Designing a minibinder against EACC1

The target is the effector-associated constant component EACC1 from Streptomyces, possibly a single domain of the protein.

Target sequence: MDVKLFIEKESGEDSRDVIELADDLKAELGHSCEGEIDLLFEEAQPGTAPGKGPMAMAGALLVRLGESEGPVGLLRSLFSWLARTDRAVEISVNGVEMKLTRSTPEQQERIVQAVLERIAAGS

Its site combines a helix bearing Ser15, Arg16, Ile19, Glu20 and Asp23 with a largely nonpolar patch around Leu39, Phe41, Pro54 and Met55. Lys9, Asp14 and Glu43 add charges in nearby loops.

Starting binder: SKILRAYKEKEAEAEEVADHMKVAEDRINELEAKEELSEEEKKELEEAKAEFIYFFYEFADIHSIKNKLRDILKKMEKGEGGGENN

This is the structural model for those sequences.
Amino acid sequence: MDVKLFIEKESGEDSRDVIELADDLKAELGHSCEGEIDLLFEEAQPGTAPGKGPMAMAGALLVRLGESEGPVGLLRSLFSWLARTDRAVEISVNGVEMKLTRSTPEQQERIVQAVLERIAAGS
Amino acid sequence: SKILRAYKEKEAEAEEVADHMKVAEDRINELEAKEELSEEEKKELEEAKAEFIYFFYEFADIHSIKNKLRDILKKMEKGEGGGENN
């Protein structure tokens, strides 16, 4: 299962700033996720992220979840990172995108359920 | 150490490529902020996008090597700091 994450660039930042932030997010996710986590720009070719400009690839991560690995660990780490950084990340699962920011436990639970339903629909 | 020197060399290479990438990015942002572009400006925009993509991939390669060297250095520092193998 492929999960794409796109870190939203803030005003005054350039692509290098976002690449470094993506590296920080990769490290955070690596603590909880057994799947491969790659900076999308290192393996991407032009057009790999449809509907996004080339500069959006700078903040992109590709998480390849194993066959038996659920998304809960990924999402838990992502929520922690969002709370720490107060950033925005777009998550894409089975072509469905949602924007995630710092969130309450209630919002987090709704997001987890939405992602699980999306994964189940795509299997 | 040789690993530290290699890391610093890659860091300097990454900085140089990042500067080129930023120049292209700034030009893209300038041109895309305009409501209308001349034909020359449309050509400049496409050239800047191509330049950005070229340096983005170059930076990605260097950054990957730099990160591997950093991880090696972290392992060396932990080994030196701990001083023990069980």

This 86-residue minibinder meets the target with its first and second helices. Every structure and outcome here comes from a prediction model, with nothing measured in the lab. Each candidate mutates the parent sequence, meaning the best binder so far, and is compared with it.

Candidate 1. What does Asn29Lys, in the first helix, do to the starting binder?

Result: It is predicted to be harmless but brings no gain, so the parent stays. Asn29 only grazes target Lys9 and Met55, and the lysine is just as loosely engaged with target Glu13. Trading one marginal contact for another seems to matter little.

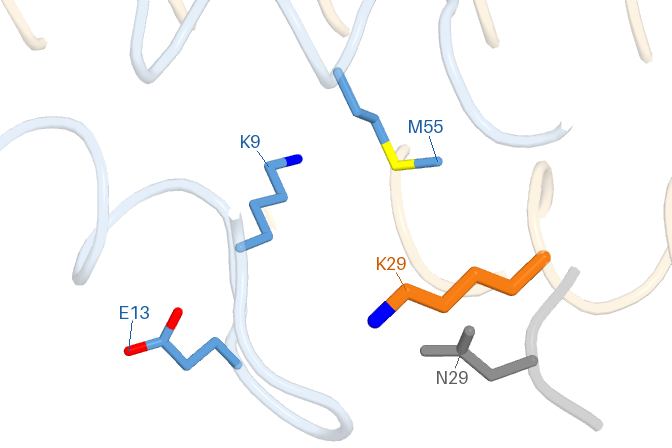
Asn29Lys, with the old side chain in gray, the new one in orange, and target Lys9, Glu13 and Met55 in blue. The close-ups each come from a single predicted structure, whose polar contacts are dashed; the discussion ignores those that don't recur across predictions.

Candidate 2. How do Ala18Gln and Glu25Trp in the first helix fare with Tyr57Ser in the second?

Result: Predicted affinity falls sharply, and the model cannot place the binder reliably. In the parent, Ala18 rests on target Arg16 and Tyr57 on target Ala44, while Glu25 forms a salt bridge with target Lys9 and hydrogen bonds with target Ser15. Losing those polar links could be costly, but the mutations cannot be judged separately.

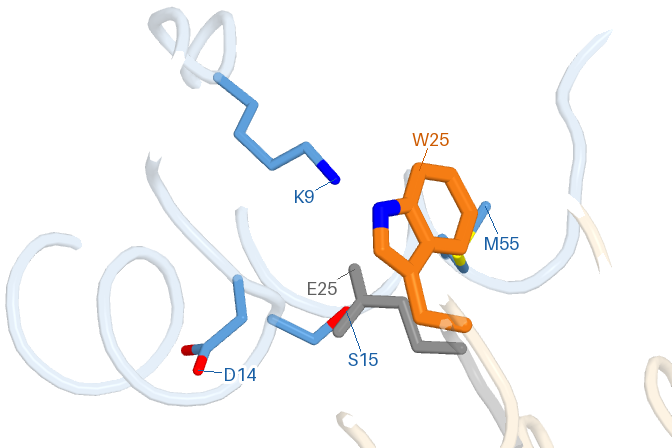
Glu25Trp laid onto the parent's pose, with target Lys9, Asp14, Ser15 and Met55.

Candidate 3. What follows from Glu15Gln, Glu25Tyr and Phe56Met?

Result: The set is computed to be highly unfavorable, leaving no dependable pose. It removes the charges that pair binder Glu15 with target Arg16 and binder Glu25 with target Lys9. It also replaces a second-helix ring that lies against target Ile19, Phe41, Met57 and Ala58. Any of these could contribute.

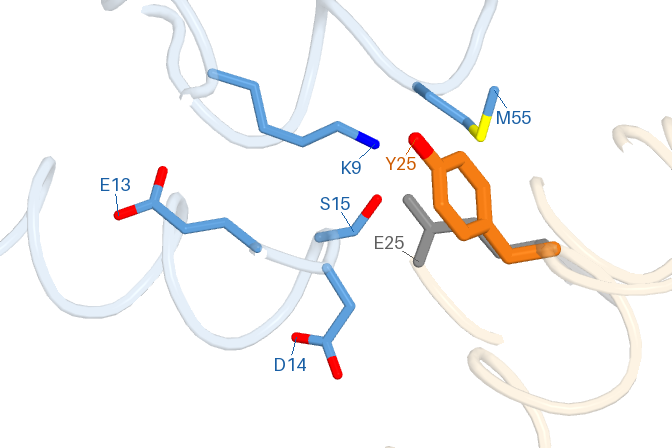
Glu25Tyr overlaid on the parent's pose, near target Lys9, Glu13, Asp14, Ser15 and Met55.

Candidate 4. What about Glu25Tyr alone?

Result: This is expected to be a much weaker binder, again without a trustworthy pose. One mutation is enough for a large loss. Tyrosine is bulky and uncharged, and probably cannot reproduce the carboxylate's bonds to target Lys9 and to the side chain and backbone of target Ser15.

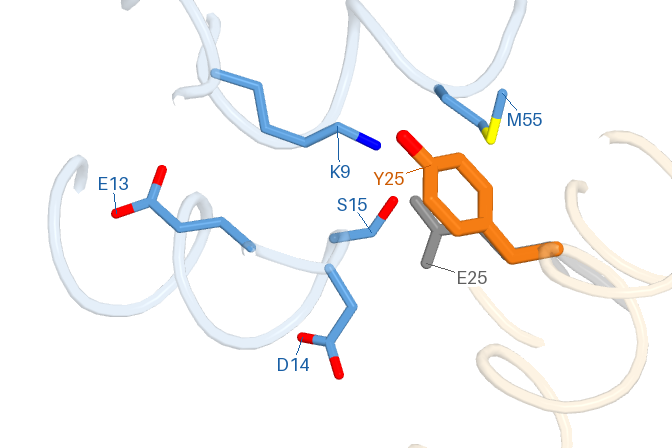
The lone Glu25Tyr mutation on the parent's pose, with target Lys9, Glu13, Asp14, Ser15 and Met55.

Candidate 5. How does the binder respond to Met21Glu, Phe56Leu and Asn67Tyr?

Result: The combination is predicted to diminish binding, and its placement is uncertain. Met21 lightly brushes target Ser15, Arg16 and Ile19, and Asn67 hydrogen bonds to target Asp23. Leucine may cover the target's nonpolar patch less fully than Phe56 does, though a new charge at 21 or a ring at 67 could also be responsible.

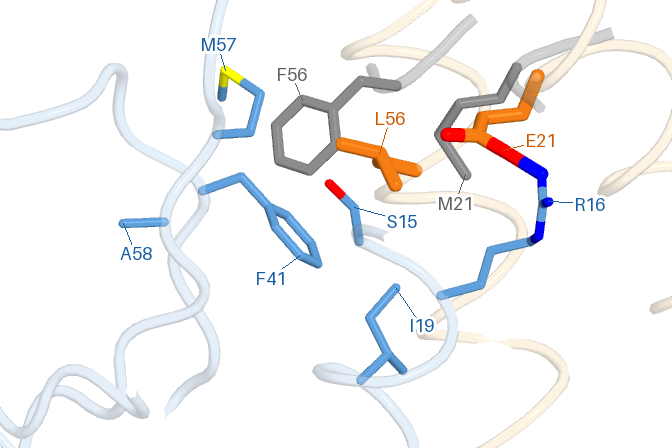
Phe56Leu and Met21Glu among target Ser15, Arg16, Ile19, Phe41, Met57 and Ala58.

Candidate 6. What happens with Glu25Asp, which keeps the negative charge?

Result: It is predicted to be harmful, and no reliable pose emerges. Aspartate is one methylene shorter than glutamate, so it may fail to reach target Ser15 and Lys9 with suitable geometry. Charge alone appears insufficient.

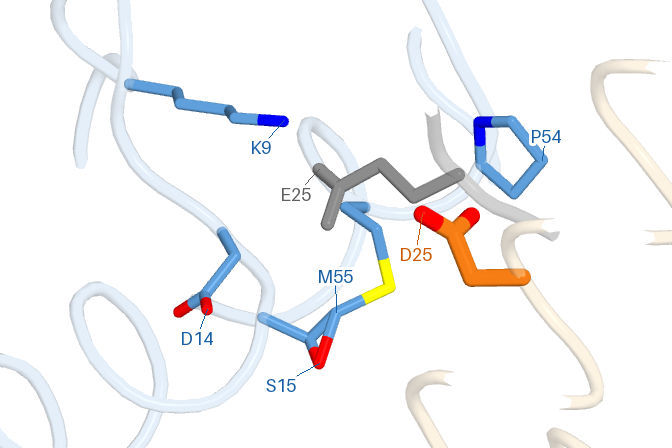
Glu25Asp beside target Lys9, Asp14, Ser15, Pro54 and Met55.

Candidate 7. What is the effect of Met21Leu, Phe59Val and Asn67Arg?

Result: Predicted affinity rises, and all three mutations enter the parent sequence. Leu21 sits against target Ser15 and Arg16, which methionine scarcely reached, and the smaller Val59 keeps phenylalanine's contacts with target Arg16 and Ile19. Arg67 replaces a hydrogen bond to target Asp23 with salt bridges to Asp23 and Asp24, and also lies against target Ala27.

The pose shifts as well, bringing binder Phe52 and Ile53 onto target Phe41. A long cation suits the acidic stretch of the target helix, but no single mutation can be given the credit.

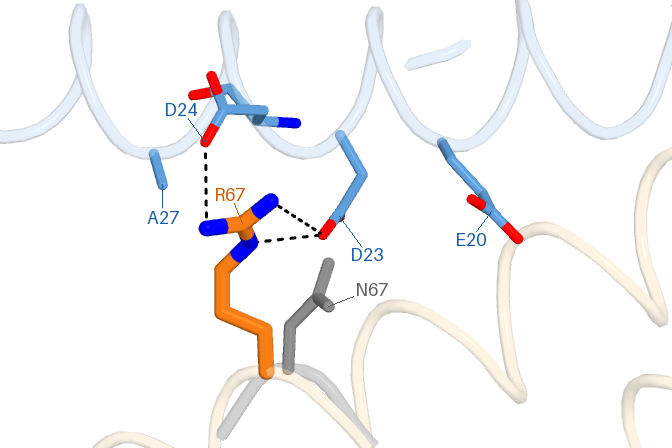
Asn67Arg with target Glu20, Asp23, Asp24 and Ala27, the old binder laid onto the new pose.

Candidate 8. How does this parent take Glu25Leu, Ile28Val and Ala60Phe?

Result: Together they are predicted to be very harmful, with no credible pose. Ile28 only skims target Met57, and Ala60 skims target Ile19 and Leu39, where a ring might crowd the interface. Leucine at 25 cannot make the polar bonds to target Lys9 and Ser15, which fits the earlier losses at that position.

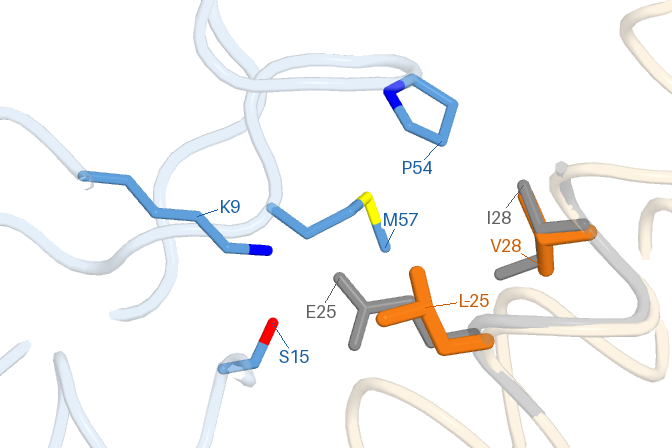
Glu25Leu and Ile28Val on the parent's pose, with target Lys9, Ser15, Pro54 and Met57.

Candidate 9. What does exchanging one aromatic for another, Tyr57Trp, do?

Result: Predicted affinity drops steeply, and the binding pose becomes uncertain. Since the shift, Tyr57 lies on target Leu40 and Phe41 and hydrogen bonds to the Phe41 backbone. Tryptophan is larger and holds its hydrogen bond donor elsewhere, so it probably cannot match both the fit and the bond.

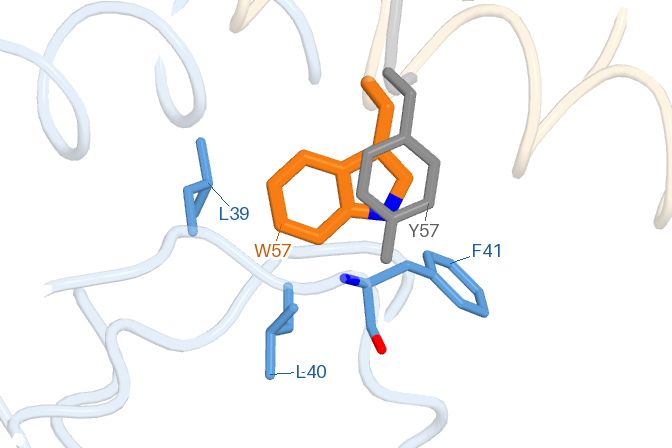
Tyr57Trp overlaid on the parent's pose, beside target Leu39, Leu40 and Phe41.

Candidate 10. What comes of Ala18Trp, Leu21Tyr and His63Tyr?

Result: The trio is computed to be unfavorable. Trp18 adds target Asp14 to its contact with Arg16, and Tyr21 trades target Arg16 for Ile19. In the second helix, Tyr63 touches target Arg16 and Glu20, where histidine touched Glu20 and Asp23. Meanwhile binder Glu25 loses its salt bridge to target Lys9, and binder Phe52 leaves target Ser15. The added bulk may disturb neighboring contacts.

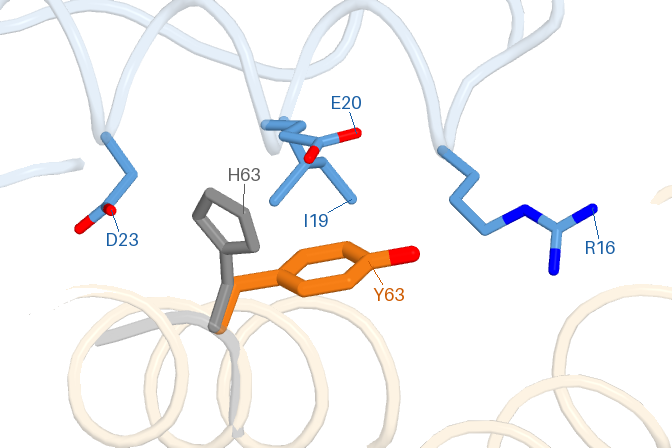
His63Tyr with target Arg16, Ile19, Glu20 and Asp23.

Candidate 11. How do Ala18Leu, Glu25Ser and Phe52Tyr perform?

Result: The model expects a far weaker binder and finds no convincing pose. Leucine adds bulk beside target Arg16, and tyrosine adds a hydroxyl to a ring nestled against target Ser15, Phe41 and Met57. Serine has neither the reach nor the charge of Glu25, which might alone explain the loss.

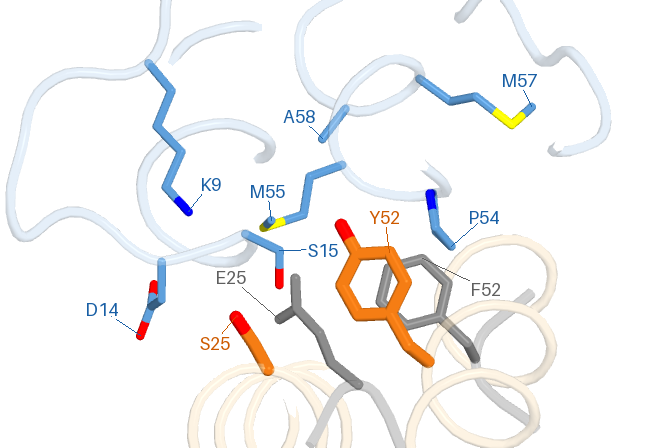
Phe52Tyr and Glu25Ser with target Lys9, Asp14, Ser15, Pro54, Met55, Met57 and Ala58.

Candidate 12. What about Glu15Phe, Glu25Asp and Ala60Leu?

Result: These are predicted to diminish binding greatly, leaving the pose unresolved. Phe15 cannot form a salt bridge with target Arg16, and Leu60 needs more room near target Ile19 and Leu39. Asp25 was unfavorable alone in the starting binder, so the other two may or may not add to the damage.

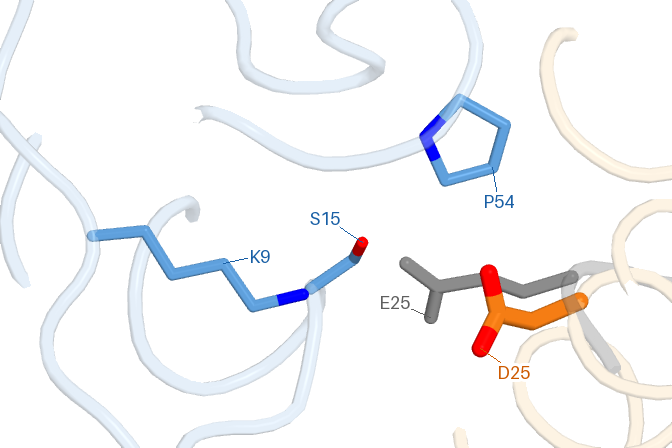
Glu25Asp placed on the parent's pose, near target Lys9, Ser15 and Pro54.

Candidate 13. What does His63Tyr do by itself?

Result: It is predicted to be helpful and is carried forward. The larger ring keeps contact with target Glu20 and exchanges target Asp23 for Ile19, plausibly covering more nonpolar surface. Target Arg16 also changes partners, leaving binder Glu15 for a salt bridge with binder Asp19 and a hydrogen bond to the backbone of binder Ala18. The loss in candidate 10 therefore probably involves the large rings at 18 or 21.

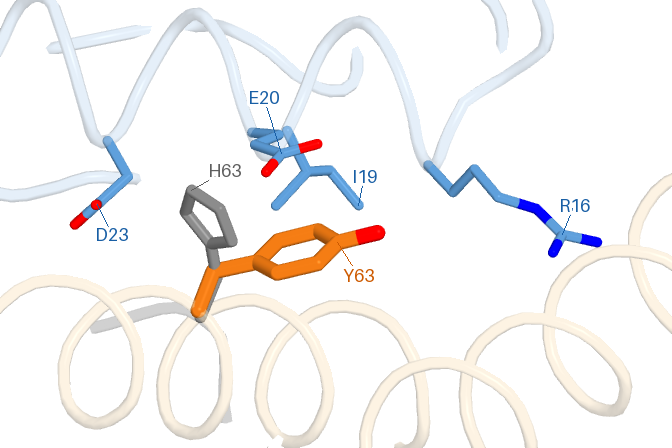
The lone His63Tyr mutation beside target Arg16, Ile19, Glu20 and Asp23.

Candidate 14. How do Glu11Lys and Asp19Glu, both in the first helix, fare?

Result: The pair is predicted to boost binding, and both join the parent. Position 11 has no lasting target contact before or after, and Glu19 keeps the salt bridge to target Arg16. Yet the Ala18 backbone hydrogen bond disappears, and binder Lys22 approaches the like-charged Arg16, so the contacts do not explain the gain. Glutamate's extra reach or a less negative binder facing an acidic target might help.

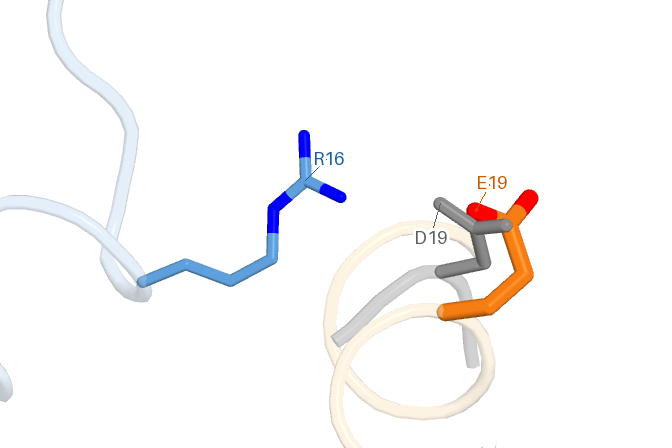
Asp19Glu with target Arg16.

Candidate 15. What follows from Phe52Trp, Ser64Ala and Arg67Phe in the second helix?

Result: They are computed to be strongly unfavorable, and the binder has no reliable placement. Tryptophan may be too large for the space Phe52 fills among target Ser15, Phe41 and Met55. Ser64 hardly reaches target Asp23, but Arg67 forms a salt bridge with it that phenylalanine cannot. The mutations at 52 and 67 are both plausible causes.

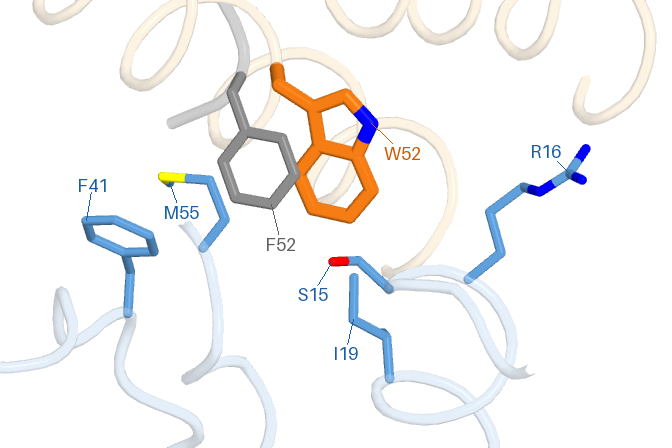
Phe52Trp on the parent's pose, with target Ser15, Arg16, Ile19, Phe41 and Met55.

Candidate 16. What happens when Asn29Lys is paired with Glu40Lys?

Result: Predicted affinity falls. Asn29 now grazes target Pro54, and its replacement sits near the positive target Lys9, while position 40 stays clear of the target. Binder Lys22 and Lys66 gain salt bridges to target Asp14 and Glu20, but binder Phe52 loses target Phe41, and binder Phe56 loses target Leu39 and Leu40. Asn29Lys was tolerated in the starting binder, so the cause may be its changed surroundings or Glu40Lys.

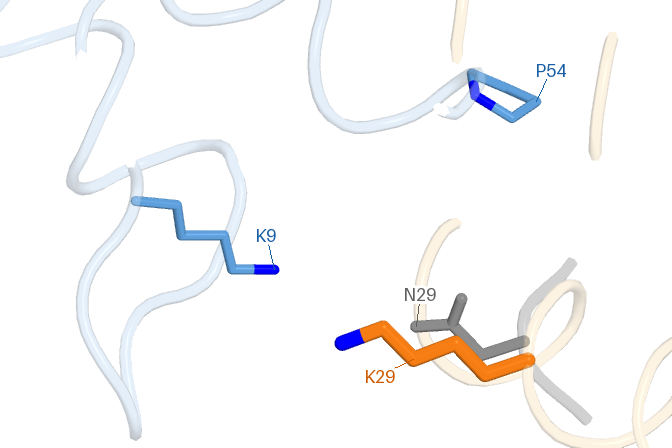
Asn29Lys with target Lys9 and Pro54.

Candidate 17. What does Glu15Asp do?

Result: It is predicted to be harmless, with no real gain, and is not kept. With target Arg16 now paired to binder Glu19, neither acid at 15 has a persistent contact. Binder Lys22 moves from target Arg16 to a salt bridge with target Asp14, to little apparent effect.

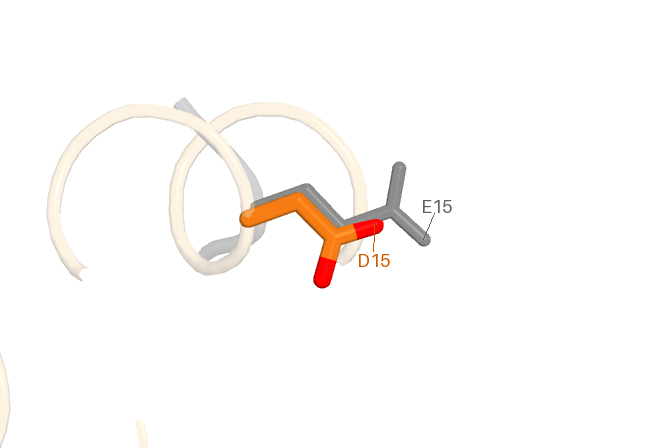
Glu15Asp, with no target residue close enough to be drawn.

Candidate 18. How do Glu32Leu and Arg67Ala fare?

Result: This is expected to be a much weaker binder. Leu32 removes a like-charge approach to target Glu43 and rests on target Pro54, which looks favorable. Ala67, however, gives up the salt bridge to target Asp23 and the contact with target Ala27, and binder Tyr57 slips off target Leu40. Losing arginine is the likelier cause, though it is not tested alone.

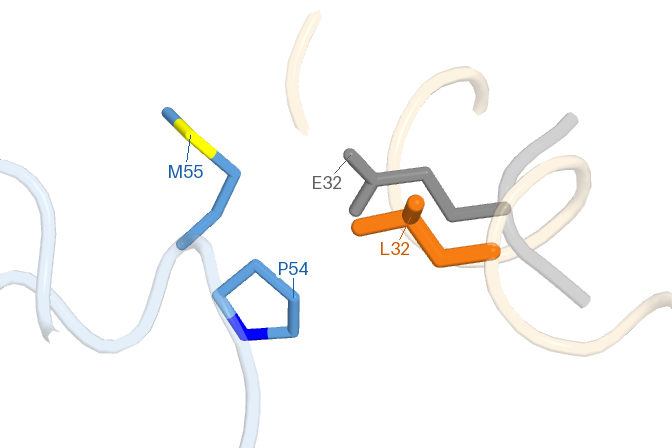
Glu32Leu beside target Pro54 and Met55.

The best design overall is candidate 14, carrying Glu11Lys, Asp19Glu, Met21Leu, Phe59Val, His63Tyr and Asn67Arg. It is predicted to bind far better than the starting binder, with a confidently modelled interface.

Final sequence: SKILRAYKEKKAEAEEVAEHLKVAEDRINELEAKEELSEEEKKELEEAKAEFIYFFYEVADIYSIKRKLRDILKKMEKGEGGGENN

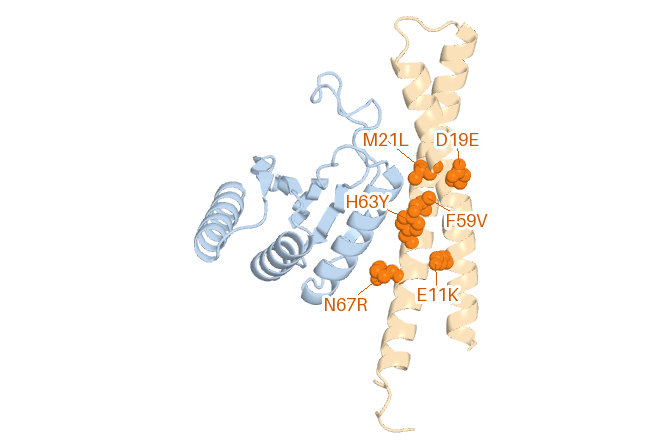
The final complex, with the target in pale blue, the binder in pale orange, and side chains that differ from the start as orange spheres.

The predictions favor a nonpolar core on the binder's second helix: Phe52, Ile53, Phe56 and Tyr57 around target Phe41, with Val59 and Tyr63 on target Ile19. Single mutations support tyrosine over tryptophan at 57, where it bonds to the target backbone, and over histidine at 63. The evidence for phenylalanine at 52 and 56 comes only from combined mutations.

Around that core, the predictions favor well-placed polar side chains. Binder Glu25 fares better than every replacement tried, and its hydrogen bonding to target Ser15 persists in the final design even though the Lys9 salt bridge does not. Binder Glu19 pairs with target Arg16, and binder Arg67 with target Asp23.

The changes to avoid, by these predictions, are replacing Glu25, enlarging Tyr57 and, less certainly, removing the charge at 67 or adding bulk at 18, 21, 52 or 60. On this target, the reach and fit of a side chain appear to matter as much as its charge or hydrophobicity.